The target was a phage tail terminator family protein from Allisonella: MINTILQGVVDALYSLYGGAIPIYTSQQKQGFEAPCFFVEFIDSQLIPELKGHYVRNLSFQISYITTFDEGDSVDYKDLYAQLAPLELGLETLKLRTGDIIRGEDISSTIDEALHIHITYPDRFYIPPTKGAFMETLKQSQHVKED

The starting antibody Fv, numbered sequentially along each chain: VH: QVQLQQSGPGLVKPSGTLSLTCAVSGAPMKRLQYWSWVRQSPGRGLEWIGGILLGGSTYYSPSLKSRVTMSVDQPKNQFSLHLTSVTAADTAVYYCARLGYEESYWGQGTLVTVSS VL: DIQLTQSPSSLSVSVGDRVTITCRASQAINNLLAWYQQKPGKAPKLLLYAADLLQSGVPSRFSGSGSGTDFTLTISSLQPEDFATYYCQHIGRYVFFGGGTKVEIK

The two are predicted to dock like this:
């Protein structure tokens, strides 16, 4: 699930920018080469809804690192130029499962890199535990008579 | 539609410099596109020479990097290949290309012969 | 450095035959492998990308499989227009091609 969405983000970045720009999925890697992307899973928020329905909000950050210019300054014009293509290109993911998912709460910040924060919902259903409770009652009442 | 048109001499003397230019039409060259040269000889098949990540670094095949340079002229929407100290082994059809993940665009090819 | 080893180097086959071409990478390349078709005097044409996804307009008789290091291109029933040379390719910062497989009429 998390890995499925992570792969969907990676695939979307390849579709947007081709294979020549490295994509790293680990923050602890040293010695990266710019320009590049970092894709990071941030957190999970599980929200119960009515009658066994759930939404799991899975948040990711995609960071774009640009090259430095000759003065060792960050190329802010490049960061600004990539903001809209990244936000729009990552809004909808076609997962390798065939499913299409749509990102929510899309926001961007720029420090020395461009950071895109996106939440992808995973909706699912778990039957209510009423059945398990009734099975326990049946077991405890086995000896009783009418 | 993106189209690539190659130009440059088809005959180069040994120890000389092979120089080719690729003119791009249909769209401007954009940052983070990967613009490459590839060559093909009968004994070697397709061989990638190098590529320019526009706005980023230029990468050369390790086997050729001591003799190859590439450049881009963004105002003219063109990029170029220079290969020095050529020998008969450099005789090949040379292609310029924009290489991507799910699409690629190629020039028409230029046969370059290295001969006295 | 990544090396792509294609096999076989050539095939002599008939129309209607099933054709299988393999490509082995010297190290894992995930699914970042493409297949190209090239006819004489023409630039290579992209057939498949991401190991198994067909490029637009490519007939469904072409299919691909594999991930990691071992990849396969299959033509389920060869047609007259499929006689060509086929190359596997990996793209990253550096680009690597396999040695090619010439598919020719018996």
């Amino acid at each position: 699930m998390i890995n499925t969405i992570l792969q969907g983000v990676v695939d979307a970045l390849y579709s947007l920018y081709g294979g020549a720009i490295p994509i790293y999925t680990s923050q602890q890697k040293q010695g990266f080469e710019a320009p590049c992307f970092f894709v990071e899973f941030i957190d999970s928020q599980l929200i119960p809804e009515l009658k066994g329905h759930y939404v799991r909000n899975l948040s990711f950050q995609i960071s774009y690192i640009t090259t430095f210019d000759e003065g060792d300054s960050v190329d802010y014009k490049d960061l600004y130029a990539q903001l809209a293509p990244l936000e729009l290109g990552l809004e909808t993911l076609k997962l390798r499962t065939g499913d299409i998912i749509r990102g929510e709460d899309i926001s961007s910040t720029i420090d020395e890199a461009l950071h895109i924060h996106i939440t992808y919902p995973d909706r699912f259903y778990i039957p209510p535990t009423k059945g398990a409770f009734m099975e326990t009652l049946k077991q405890s009442q086995h000896v009783k008579e009418d | 539609q993106v189209q690539l048109q190659q130009s440059g001499p088809g005959l180069v003397k040994p120890s000389g410099t092979l120089s080719l230019t690729c003119a791009v039409s249909g769209a401007p060259m954009k940052r983070l596109q990967y613009w490459s040269w590839v060559r093909q000889s009968p004994g070697r098949g397709l061989e990638w020479i190098g590529g320019i990540l526009l706005g980023g670094s230029t990468y050369y095949s390790p086997s050729l990097k001591s003799r190859v340079t590439m450049s881009v002229d963004q105002p003219k929407n063109q990029f170029s290949l220079h290969l020095t100290s050529v020998t008969a082994a450099d005789t090949a059809v040379y292609y310029c290309a924009r290489l991507g993940y799910e699409e690629s665009y190629w020039g028409q090819g230029t046969l370059v012969t290295v001969s006295s | 450095d990544i090396q792509l080893t294609q096999s076989p180097s050539s095939l002599s086959v008939s129309v209607g035959d099933r054709v299988t071409i393999t490509c082995r990478a010297s190290q894992a390349i995930n699914n970042l492998l493409a297949w190209y078709q090239q006819k004489p005097g023409k630039a290579p044409k992209l057939l498949l990308y991401a190991a198994d996804l067909l490029q637009s307009g490519v007939p469904s008789r072409f299919s691909g499989s594999g991930s990691g290091t071992d990849f396969t291109l299959t033509i389920s029933s060869l047609q007259p227009e499929d006689f060509a040379t086929y190359y596997c390719q990996h793209i990253g910062r550096y680009v690597f091609f396999g040695g090619g497989t010439k598919v020719e009429i018996k």

All structures and binding outcomes described here came from computer prediction, and none was measured.

## Mutant 1: heavy L53→Y

Heavy L53, in CDR-H2, lay against the target's I21 and P35. When the binder carried L53→Y, its predicted affinity held steady, and the starting design remained the current lead. The antibody adopted a different pose, with the tyrosine on target P35 and T67. The larger ring seemed to trade one contact for another without profit.

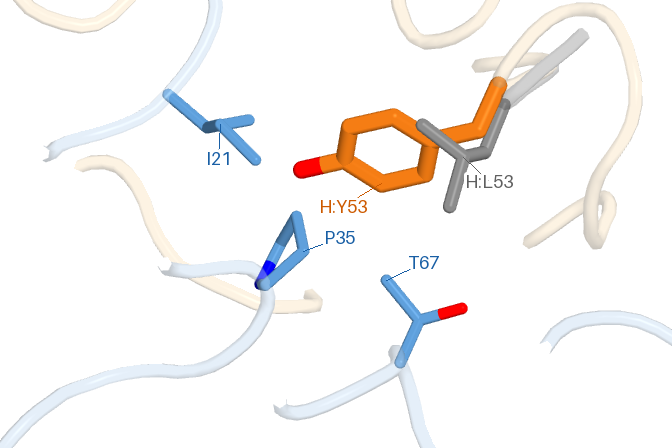
Heavy L53→Y with target I21, P35 and T67, the old binder laid onto the new pose; in close-ups the old side chain is gray, the new one orange and target residues blue. In every panel, a dashed line is a polar contact in that particular model; the text follows the consensus of the predictions, so the two can differ.

## Mutant 2: heavy G55→D

Heavy G55, also in CDR-H2, only grazed target T67. The G55→D mutant was predicted to bind less tightly than the current lead and was dropped. It gave no reliable pose to inspect. The loop may have needed glycine's backbone freedom, or the carboxylate may have lacked a partner.

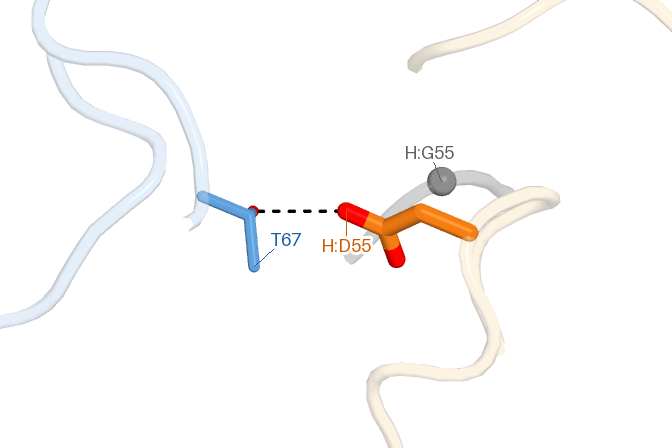
Heavy G55→D with target T67.

## Mutant 3: heavy R31→D, L32→G and G56→Y

In CDR-H1, heavy R31 formed salt bridges with target D75 and D78, while heavy L32 nestled among target Y17, I21, P35, Y64 and Q82. Heavy G56, in CDR-H2, brushed target T67. With these three edits, the modelled association deteriorated sharply, and none was kept.

The complex could not be placed with confidence. An aspartate facing two aspartates should be repelled, and glycine would leave a largely hydrophobic site empty, but the damage could not be assigned to any one edit.

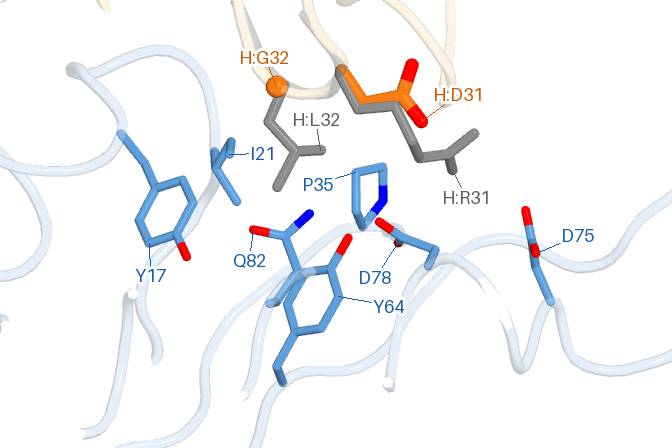
Heavy L32→G and R31→D, laid onto the earlier design's pose, with target Y17, I21, P35, Y64, D75, D78 and Q82.

## Mutant 4: heavy Y59→K

Heavy Y59, in CDR-H2, rested on target E33 and hydrogen-bonded to it. The binder with Y59→K fell far short of the current lead in predicted binding, so tyrosine stayed. No dependable pose emerged. Although lysine could in principle pair with the glutamate, its flexible chain probably could not replace the shape and support of the ring.

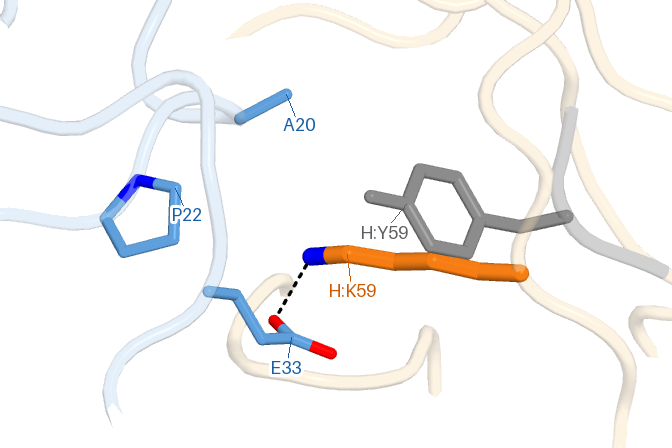
Heavy Y59→K with target A20, P22 and E33.

## Mutant 5: light G92→S

Light G92, in CDR-L3, made only glancing contact with target G19 and A20. The bottom line on G92→S was much better predicted binding, and this mutant became the current lead.

The serine itself touched those residues just as lightly, but its surroundings shifted. Light I91 settled onto target G19 and A20, and light L32 onto G19, while heavy Y59 stopped packing against target E33 and heavy Y101 left target G18. Serine is less flexible than glycine and may have steadied CDR-L3 in a shape that suited this target loop.

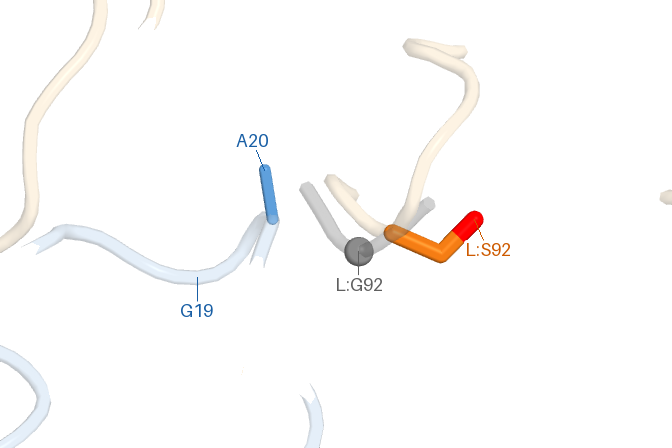
Light G92→S with target G19 and A20.

## Mutant 6: light N31→T, L32→S and S92→D

In CDR-L1, light N31 skimmed target R96, and light L32 lay on target Y14 and G19. Light S92 sat at the edge of target G19 and A20. After these edits, the binder was expected to hold the target far more loosely than the current lead did, and all three were discarded.

There was no trustworthy pose. Losing the leucine's hydrophobic cover over Y14 and adding a charge beside G19 were both plausible causes, which this mutant could not separate.

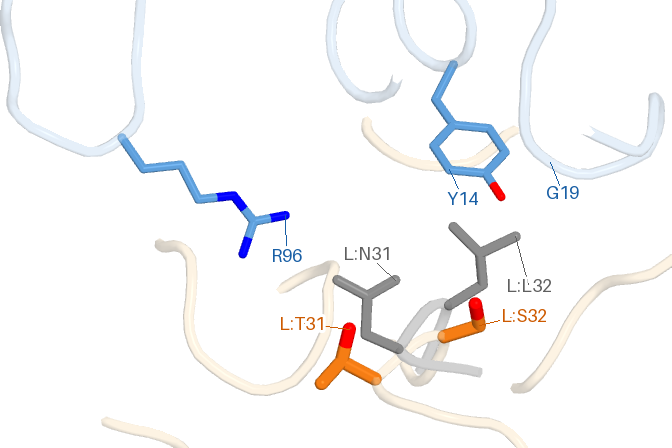
Light N31→T and L32→S, laid onto the earlier design's pose, with target Y14, G19 and R96.

## Mutant 7: light S92→D

Here light S92, with its faint contact to target G19 and A20, was changed alone. When the binder carried S92→D, its computed affinity fell steeply, so serine was retained.

The aspartate found no stable contact with the target. Light R93 lost a hydrogen bond to the backbone of target A20, and heavy L32 came away from target Q82. This uncharged stretch of target offered a carboxylate little compensation for lost water, which may have unsettled the loop. The edit could have been enough to explain the previous mutant's decline.

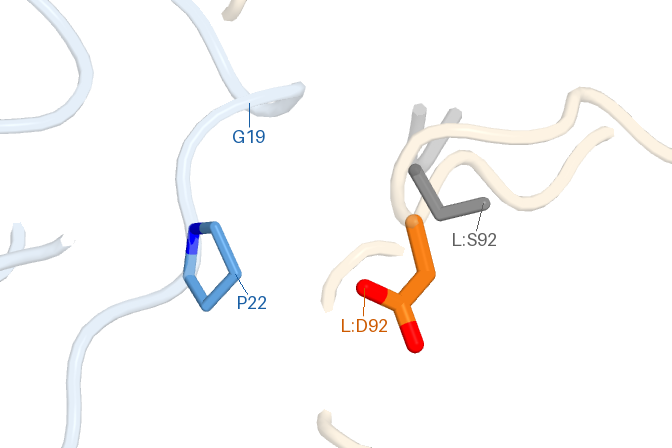
Light S92→D with target G19 and P22.

## Mutant 8: heavy L54→V

Heavy L54, in CDR-H2, had no consistent contact with the target. The L54→V mutant was predicted to bind more tightly than the current lead and took its place. Valine made no lasting contact either, so the contacts did not explain the gain. An indirect effect on the loop's shape was one possibility.

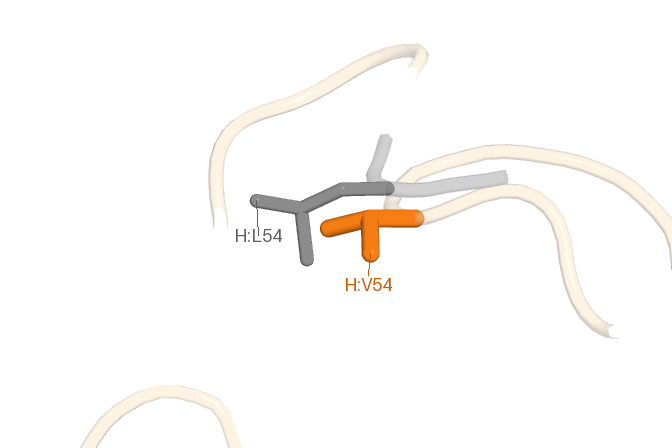
Heavy L54→V, with no target residue close enough to be drawn.

## Mutant 9: heavy Y101→K

Heavy Y101, in CDR-H3, lay against target Y14 and hydrogen-bonded to target D11, both on a helix. With Y101→K, the predicted association weakened greatly, and the edit was set aside. No convincing pose was found. Lysine might have reached D11, but it lacked a flat face for Y14 and would have brought positive charge near target R96.

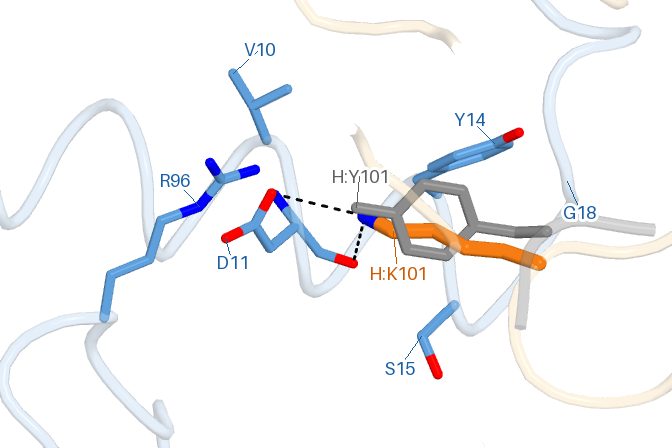
Heavy Y101→K with target V10, D11, Y14, S15, G18 and R96.

## Mutant 10: heavy G56→F

In the current lead, heavy G56 had no persistent contact with the target. The binder with G56→F roughly matched that lead in predicted binding and did not replace it. The ring packed against target P35 and T67, while light R93 lost a hydrogen bond to the backbone of target E33. There was evidently room for an aromatic group, though its gain may have been offset by that loss.

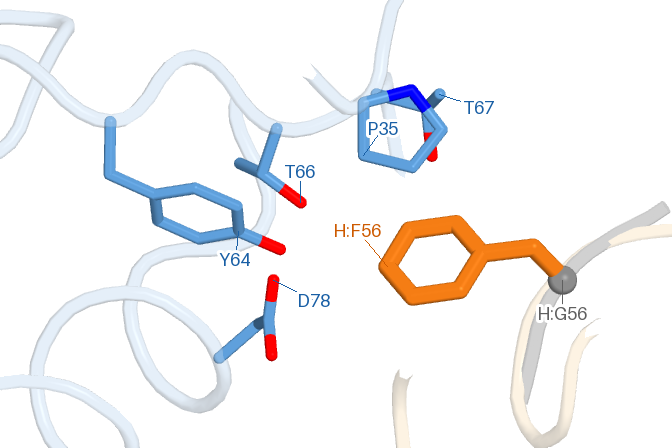
Heavy G56→F with target P35, Y64, T66, T67 and D78.

## Mutant 11: heavy R31→N and G56→F, light Q55→K

Heavy R31 was salt-bridged to target D75 and D78, whereas neither heavy G56 nor light Q55, in CDR-L2, engaged the target steadily. The net result of the three edits was improved predicted binding, and all were carried into the current lead.

Heavy N31 gave up the salt bridges and merely brushed target Q82. Heavy F56 again covered target P35 and T67, and light K55 had no regular partner. Heavy Y101 gained packing on target D11, while light R93 again lost its bond to the target's E33 backbone. Since G56→F alone had been neutral, the gain presumably involved the other edits or the combination. The salt bridges were dispensable here, perhaps because exposed ion pairs compete with water.

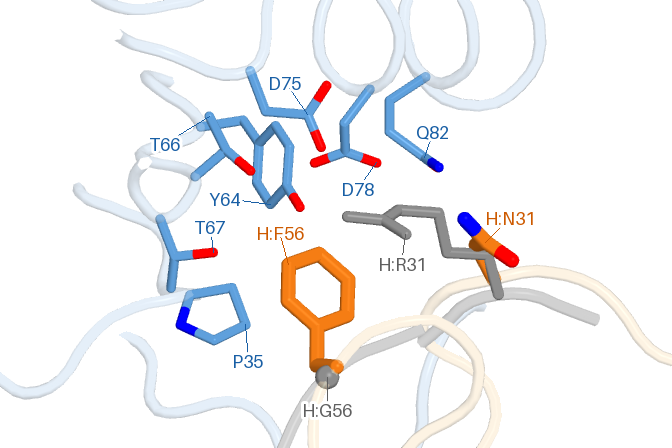
Heavy R31→N and G56→F with target P35, Y64, T66, T67, D75, D78 and Q82.

## Mutant 12: heavy L32→I

Heavy L32 now sat among target Y17, P35, Y64 and Q82. After L32→I, the modelled grip on the target was much looser than the current lead's, and leucine was kept.

Of those partners, isoleucine retained only Y17. The disturbance spread: heavy L53 lost its packing on target P35, heavy E102 on target S15, and light L32 on target G19. Isoleucine is similarly hydrophobic but branches closer to the backbone, so shape was the likely problem.

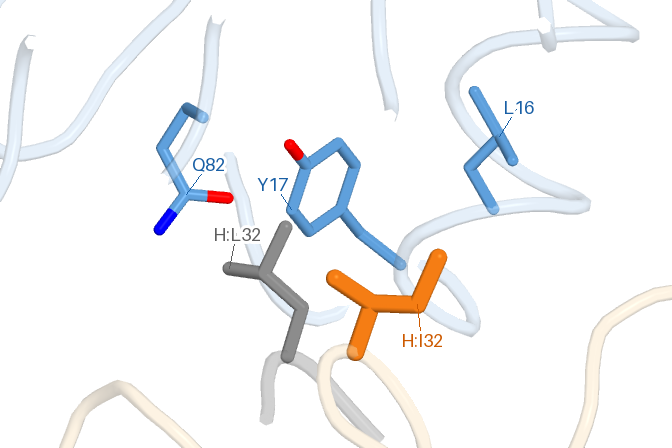
Heavy L32→I, the old binder laid onto the new pose, with target L16, Y17 and Q82.

## Mutant 13: heavy F56→Y

Heavy F56 rested on target P35 and T67. When the binder carried F56→Y, its predicted affinity stayed about level, and the current lead kept phenylalanine. Tyrosine preserved the packing and added hydrogen bonds to target Y64, T66 and D78, while heavy L32 picked up target I21. Those bonds may only have repaid the cost of stripping water from the polar groups.

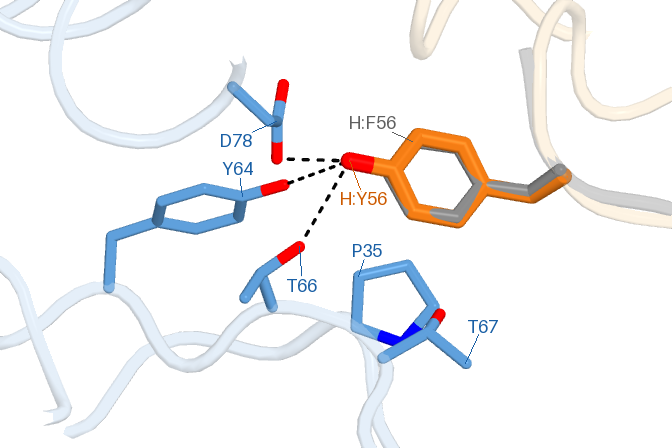
Heavy F56→Y with target P35, Y64, T66, T67 and D78.

## Mutant 14: heavy N31→K and F56→L, light S92→G

Heavy N31 grazed target Q82, heavy F56 covered target P35 and T67, and light S92 lightly touched target G19 and A20. This mutant was computed to bind far less tightly than the current lead and went no further.

Heavy K31 formed a salt bridge with target D78, and heavy L56 reached only target P35. Heavy L32 exchanged target P35 for I21. Light G92 still skimmed the same loop, and light R93 gained contacts with target G19 and A20, but light L32 and I91 both lost G19. That undid packing that had arrived with serine, making the reversion a reasonable suspect, although the other edits could have contributed.

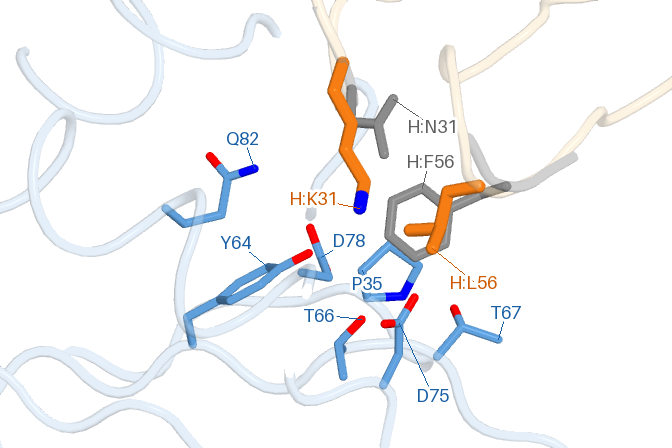
Heavy F56→L and N31→K with target P35, Y64, T66, T67, D75, D78 and Q82.

## Mutant 15: heavy Y101→N, light D52→N and L53→E

Heavy Y101 packed against target D11, Y14 and S15 and hydrogen-bonded to target D11 and R96. In CDR-L2, light D52 brushed that same arginine and light L53 lay against it. With these edits, the predicted association worsened markedly, and the current lead stood.

No pose was reliable enough to show whether the glutamate paired with R96. Loss of the tyrosine ring would fit the earlier lysine result, but the light-chain edits were never tested separately.

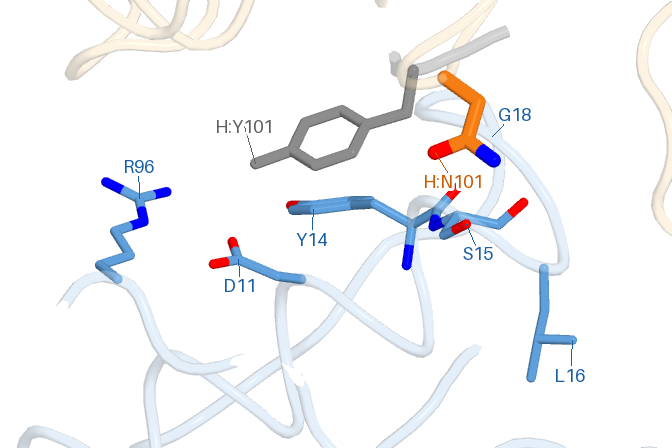
Heavy Y101→N, laid onto the earlier design's pose, with target D11, Y14, S15, L16, G18 and R96.

## The final design and the target's preferences

The best design overall was mutant 11, carrying heavy R31→N, L54→V and G56→F with light Q55→K and G92→S: VH: QVQLQQSGPGLVKPSGTLSLTCAVSGAPMKNLQYWSWVRQSPGRGLEWIGGILVGFSTYYSPSLKSRVTMSVDQPKNQFSLHLTSVTAADTAVYYCARLGYEESYWGQGTLVTVSS VL: DIQLTQSPSSLSVSVGDRVTITCRASQAINNLLAWYQQKPGKAPKLLLYAADLLKSGVPSRFSGSGSGTDFTLTISSLQPEDFATYYCQHISRYVFFGGGTKVEIK

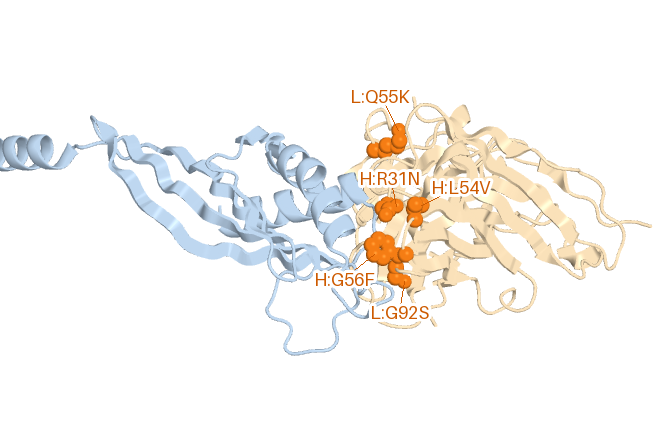
The whole final complex, with the target pale blue, the binder pale orange and the side chains that differ from the start as orange spheres.

Its interface was modelled with confidence, and its predicted binding was far better than the start's.

The predictions favored two anchors: leucine at heavy 32, fitted among target Y17, P35, Y64 and Q82, and tyrosine at heavy 101, lying on the helix at target Y14 with hydrogen bonds to D11 and R96. Between these sites, they favored small, neutral serine at light 92, with light L32 and I91 closing on target G19. Heavy 54 did better with valine and heavy 59 with tyrosine, though neither was a clear contact in the final model.

Around target P35, heavy 53 accepted leucine or tyrosine, and heavy 56 took either aromatic ring tried, with no clear benefit from the ring alone. Heavy Y34 on target A20, heavy E102 on target S15, light L53 on target R96, and light R93, paired with target E33 and bonded to nearby backbone, completed the interface but were never varied singly.

The models argued against isoleucine at heavy 32, lysine in place of heavy Y59 or Y101, and aspartate at heavy 55 or light 92. Heavy 31 needed no positive charge. Overall, the predictions favored close-fitting hydrophobic and aromatic side chains over added charges or extra hydrogen bonds.